Client: The target is the 50S ribosomal protein L7ae from a Bacillota bacterium, and the binder is a nanobody, a single antibody domain. Residues are numbered sequentially along each chain.
Target sequence: MNKLITILGFAQKAGKIASGETATEQVINRKKACLVLVALDASAGTSAKFMELCLKNNIPVFNAGLKLELGNAIGRSPRSCIAFLDNGFARAAIEALKATTEV
Starting nanobody: QVQLQESGGGLVQAGGSLRLSCTVSGRTSSNYWLGWFRQAAGKGREFVAAMRWSDGSAYHTDSVKGRFTISKDSAKNTMYLQMNSLKPEDTAVYYCAHLGGVAGFNFARFYDNWGQGTQVTVSS

Client: Where does the nanobody sit, and how firm is the evidence?

Consultant: The modelled site combines target helix residues such as M51, E52, L55 and L97 with the strand V61, F62 and N63 and the loop N58, I59 and P60. The binder's third loop, CDR3, supplies most contacts: V102, A103, F105, N106, F107 and F110. Y59 and R52 in CDR2 and F47 and K65 in the framework add more. All structures and outcomes here are computed; none has been measured.

Client: Start with G101→H, in CDR3. How does it change affinity for the target?

Consultant: It is predicted to leave affinity about unchanged, so the parent sequence stays as it is. G101 hardly contacts the target's T101, whereas H101 packs against it. The added contact seems to be worth little, perhaps because it lies at the margin of the interface.

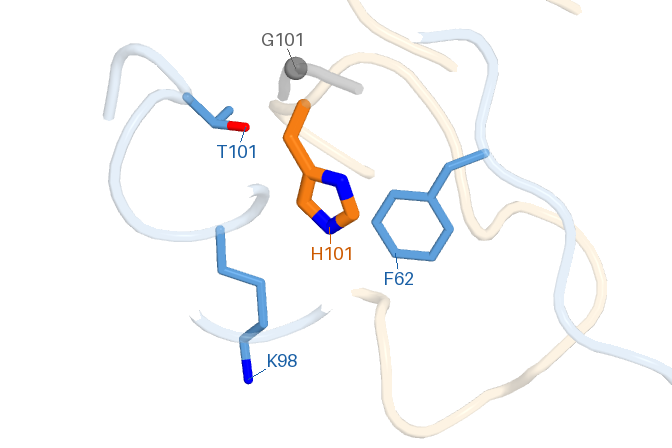
G101→H in close-up, with the old side chain gray, the new one orange and the target's F62, K98 and T101 blue. Throughout, dashed lines are the polar contacts of just the one model drawn; the text counts only contacts that most of the models share.

Client: If N106→L were the only difference from the parent sequence, would binding remain the same?

Consultant: No, it would be expected to decrease by a large margin, and the edit is not kept. The side chain of N106, in CDR3, hydrogen-bonds to the backbone of the target's I59. With L106, the model finds no dependable placement. A likely reason is that leucine is nonpolar and cannot make that bond.

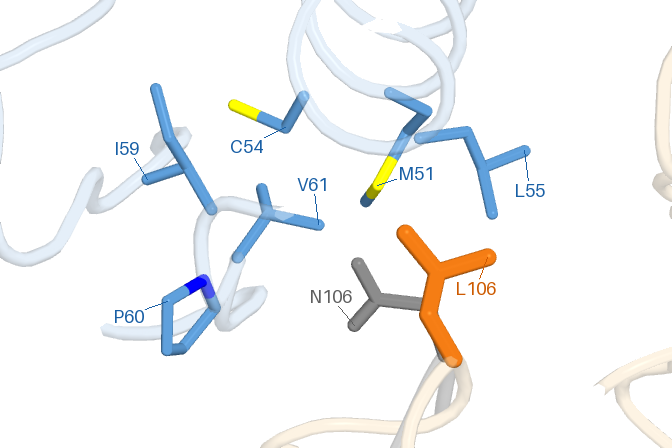
N106→L, with the variant laid onto the earlier design's pose, near the target's M51, C54, L55, I59, P60 and V61.

Client: Characterise the binding outcome of A103→G, also in CDR3.

Consultant: Much improved binding, by prediction, so G103 is carried into the parent sequence. A103 packs on the target's F62, and G103 only grazes V61 and F62. Its neighbours gain instead: V102 now packs on F62, and G104 forms a backbone-to-backbone hydrogen bond with V61. The smaller glycine may give the loop room to settle closer.

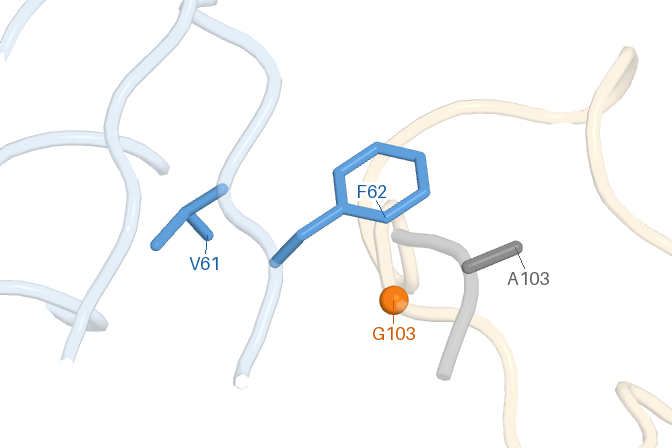
A103→G in close-up, with the target's V61 and F62.

Client: Next is V102→L/G104→S, on either side of G103. Is this variant predicted to be the better binder?

Consultant: Yes, predicted better, and both edits join the parent sequence. V102 packs on the target's F62 and T101; L102 packs on F62 and L97. G104 has its backbone bond with V61, while S104 packs on P60, V61 and F62 and bonds through its side chain to V61's backbone. Serine's added polar group plausibly helps, but the edits came together, so neither can be credited alone.

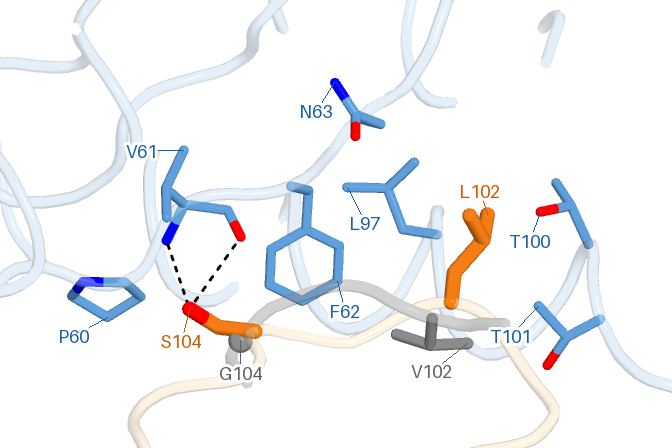
V102→L/G104→S in close-up, with the target's P60, V61, F62, N63, L97, T100 and T101.

Client: I'm tempted to drop G103→R from the panel. Would that mean missing a better binder?

Consultant: No, drop it; binding is predicted to decline sharply. R103 does gain packing on the target's F62 and K98, but L102 loses F62 and L97 and touches N63 instead. Arginine is bulky, and its positive charge lies near that of K98, which probably makes it a poor fit here. G103 stays.

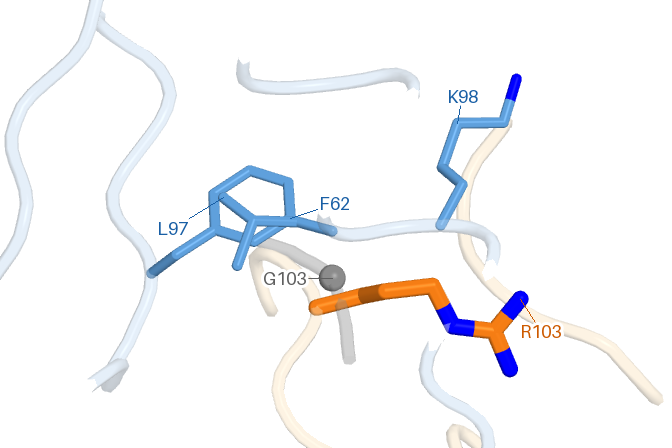
G103→R in close-up, with the target's F62, L97 and K98.

Client: How does F107→Q, near the far end of CDR3's contacts, change affinity for the target?

Consultant: It probably lowers it greatly, according to the model, so F107 stays. F107 packs on the target's N58, I59 and P60, and Q107 keeps no lasting contact. R52 in CDR2 also loses its hydrogen bond to N63. Glutamine lacks the aromatic ring, which may be what holds this corner.

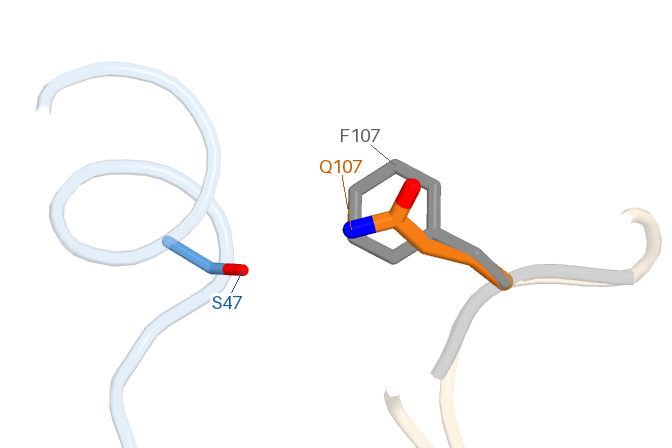
F107→Q, with the old binder laid onto the new pose, near the target's S47.

Client: Turning to CDR2, if Y59→R were the only difference from the parent sequence, would binding remain the same?

Consultant: No, a plain decrease is predicted, and Y59 is retained. Y59 packs on the target's A48, M51 and E52; R59 makes only slight contact with these and L55. An arginine near the acidic E52 might look attractive, but opposite charge apparently does not make up for the lost aromatic packing.

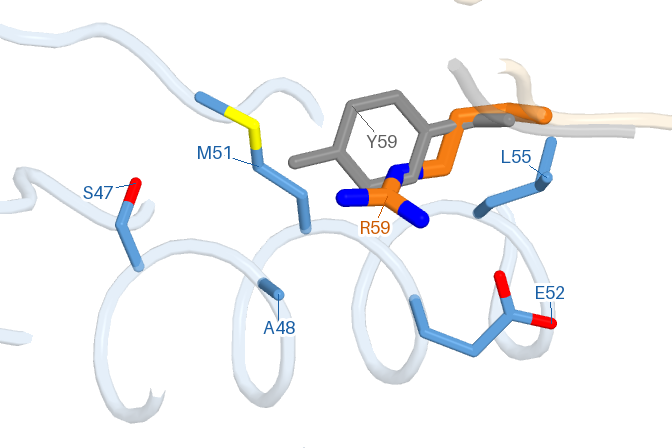
Y59→R in close-up, with the target's S47, A48, M51, E52 and L55.

Client: Characterise the binding outcome of F107→R.

Consultant: Severely impaired binding, by prediction; the parent sequence is unchanged. F107's packing on the target's N58, I59 and P60 has no reliable replacement, since the model cannot settle where R107 goes. A charged, non-aromatic side chain is probably a poor substitute for phenylalanine here.

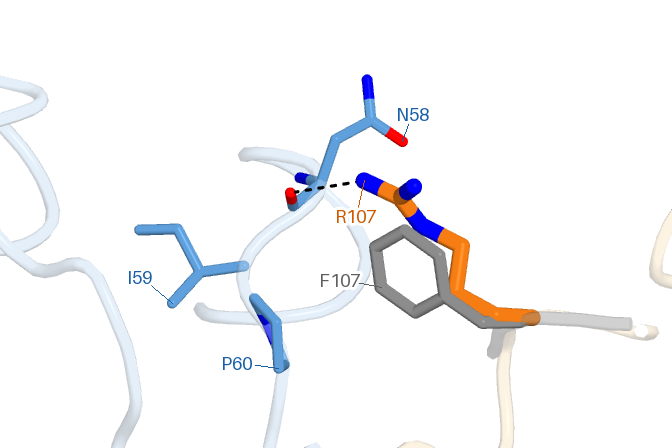
F107→R in close-up, with the target's N58, I59 and P60.

Client: Is the G103→R/F107→Q variant predicted to be the better binder here?

Consultant: No, predicted far worse, so neither edit is adopted. Neither R103 nor Q107 has a trustworthy modelled position, and F107's packing on the target's N58, I59 and P60 is no longer assured. Each edit alone is also predicted to be strongly harmful, and nothing suggests that one makes up for the other.

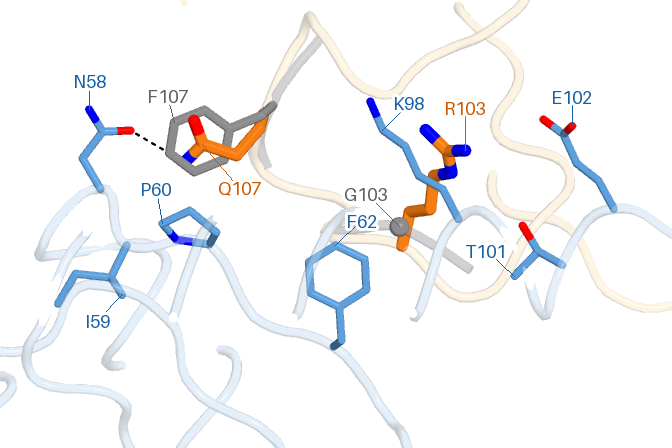
G103→R/F107→Q in close-up, with the target's N58, I59, P60, F62, K98, T101 and E102.

Client: I'm tempted to drop N106→H from the panel. Would that mean missing a better binder?

Consultant: No, it is predicted to bind about the same, and N106 stays in the parent sequence. H106 keeps the side-chain bond to the backbone of the target's I59, adds one to C54's backbone, and packs on C54 and L55. Meanwhile F105 loses its packing on V61. Histidine, unlike leucine, can still hydrogen-bond, which may be why it is tolerated.

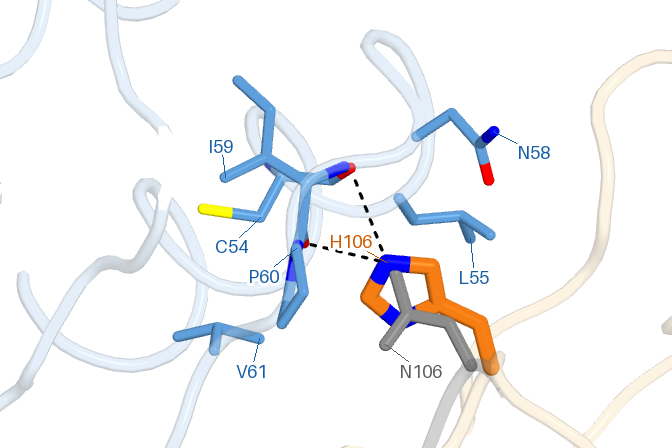
N106→H in close-up, with the target's C54, L55, N58, I59, P60 and V61.

Client: How does N106→H/F107→Q change affinity for the target?

Consultant: It probably leaves it about unchanged, the model suggests, so the parent sequence stands. Q107 packs only on the target's P60, less than F107 does. H106, however, packs on C54, L55, N58 and I59 and keeps its bond to I59's backbone. F107→Q alone is predicted to be far worse, so the larger, aromatic H106 may be covering part of what F107 gives up.

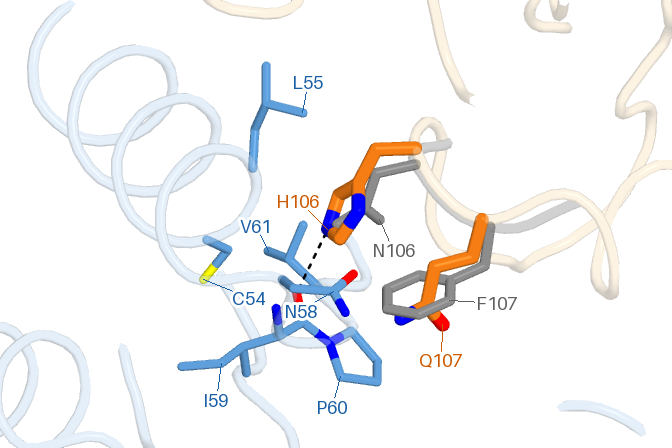
N106→H/F107→Q in close-up, with the target's C54, L55, N58, I59, P60 and V61.

Client: If G100→D, early in CDR3, were the only difference from the parent sequence, would binding remain the same?

Consultant: Yes, it would be expected to remain about the same, and G100 is kept. Neither G100 nor D100 has a steady contact with the target, so the new negative charge probably has little to act on.

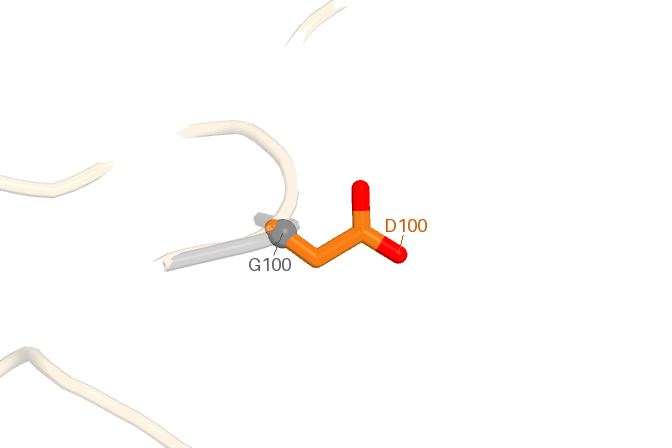
G100→D in close-up, with no target residue near enough to be drawn.

Client: Characterise the binding outcome of G100→D/F107→Q.

Consultant: Impaired binding, by prediction, so neither edit is carried forward. Q107 hydrogen-bonds to the target's N58 and packs on P60, but F107's packing on I59 is gone. N106 gains a bond to C54's backbone and packing on L55. Those polar gains apparently do not replace the aromatic ring. The drop is milder than for F107→Q alone, and since D100 touches nothing, the contacts do not explain why.

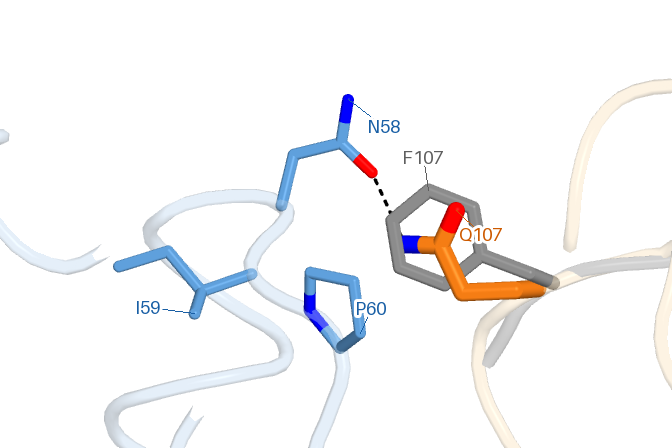
F107→Q in the G100→D/F107→Q variant, with the target's N58, I59 and P60.

Client: Is the N106→F/F107→V variant predicted to be the better binder here?

Consultant: No, predicted far worse, and the parent sequence keeps N106 and F107. F106 packs on the target's C54, L55, N58 and I59 but gives up the bond to I59's backbone. V107 holds no steady contact, and S104 loses its packing on V61. The lost polar group and the smaller side chain at 107 may both contribute; this variant cannot separate them.

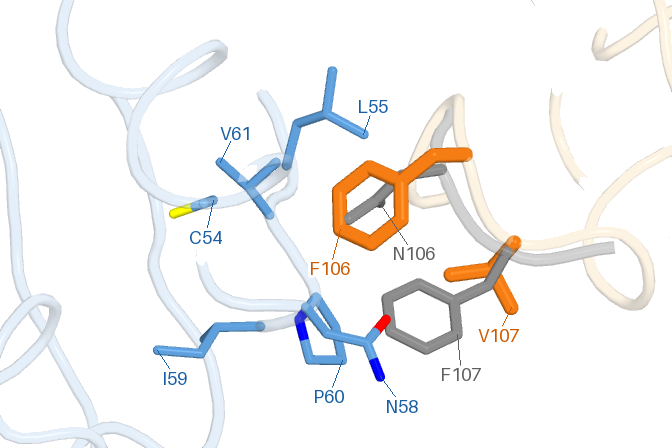
N106→F/F107→V in close-up, with the target's C54, L55, N58, I59, P60 and V61.

Client: I'm tempted to drop G103→P from the panel. Would that mean missing a better binder?

Consultant: No, drop it; a large decline is predicted, and G103 remains. G103 and P103 both only brush the target's V61 and F62, while F105 loses its packing on V61. N106→H loses that same contact at little predicted cost, so it is not a full explanation. Proline's rigidity may suit the loop poorly.

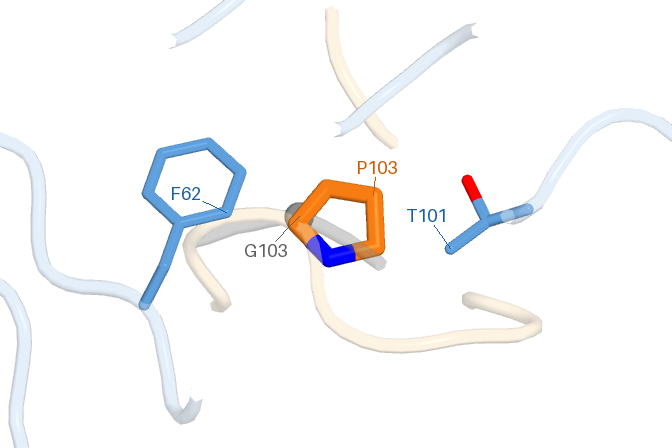
G103→P in close-up, with the target's F62 and T101.

Client: How does S104→V change affinity for the target?

Consultant: It probably lowers it greatly, by prediction, so S104 stays. S104 packs on the target's P60, V61 and F62, and its side chain bonds to V61's backbone. V104 has no dependable modelled position. Valine is nonpolar and cannot make that bond, which is the likeliest reason.

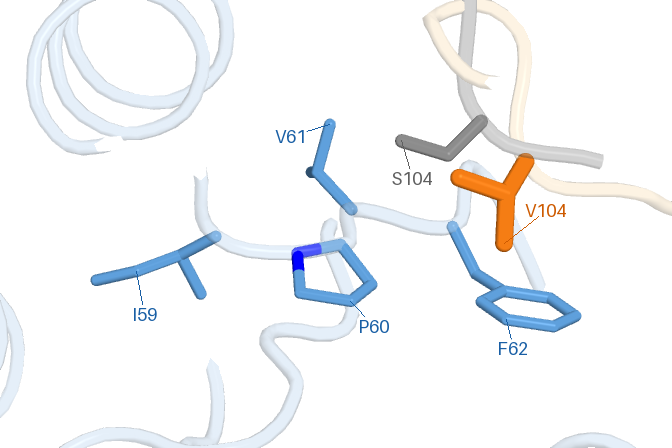
S104→V in close-up, with the target's I59, P60, V61 and F62.

Client: If L102→Y were the only difference from the parent sequence, would binding remain the same?

Consultant: No, it would be expected to increase, and Y102 enters the parent sequence. L102 packs on the target's F62 and L97; Y102 keeps both and adds A64 and T100. The larger aromatic side chain probably covers more of this surface.

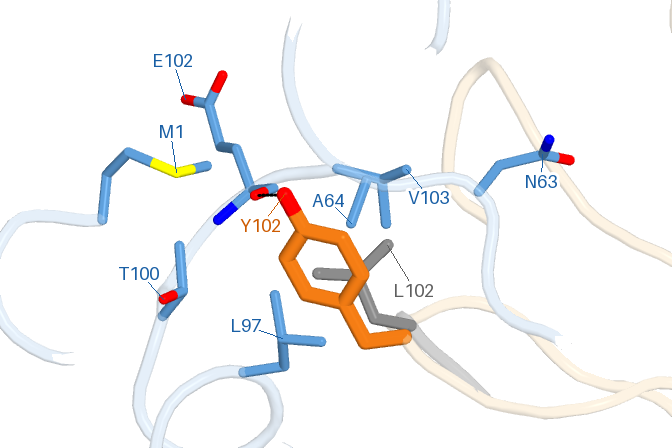
L102→Y in close-up, with the target's M1, N63, A64, L97, T100, E102 and V103.

Client: Which design comes out best overall?

Consultant: The one carrying V102→Y, A103→G and G104→S relative to the start, predicted to bind far better than the starting nanobody.
Best design: QVQLQESGGGLVQAGGSLRLSCTVSGRTSSNYWLGWFRQAAGKGREFVAAMRWSDGSAYHTDSVKGRFTISKDSAKNTMYLQMNSLKPEDTAVYYCAHLGGYGSFNFARFYDNWGQGTQVTVSS

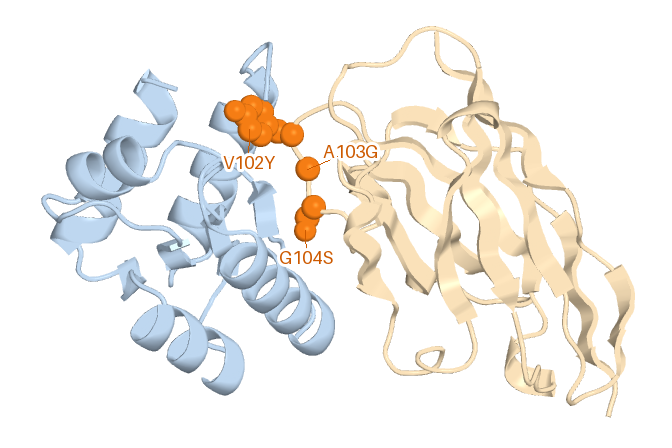
The whole final complex, with the target pale blue, the binder pale orange and the side chains that differ from the start as orange spheres.

Client: What does this target want from a binder?

Consultant: The predictions favor a CDR3 that lies closely along the target's V61 and F62. Position 102 favors a broad aromatic side chain, Y over L, to cover F62, A64, L97 and T100. Position 103 favors glycine: alanine, arginine and proline all fare much worse. Position 104 favors a small polar serine bonding to V61's backbone; valine fails, though serine's gain over glycine was only seen alongside V102→L.

Position 106 needs a side chain that can bond to I59's backbone. Asparagine and histidine serve, leucine does not, and phenylalanine was tried only alongside F107→V. Position 107 favors phenylalanine against N58, I59 and P60. Arginine and glutamine alone are strongly disfavored there, although glutamine seems tolerable beside H106. In CDR2, Y59 is preferred to arginine for packing on A48, M51 and E52.

F47 on L55, R52 with N63, K65 with E52, F105 on M51, L55 and V61, and F110 on F62 and I94 also hold the modelled interface, but no edit tests them. Positions 100 and 101 look permissive, with little to gain from the edits tried. The main things to avoid are bulk or rigidity at 103, and nonpolar side chains where 104 and 106 bond to the target's backbone.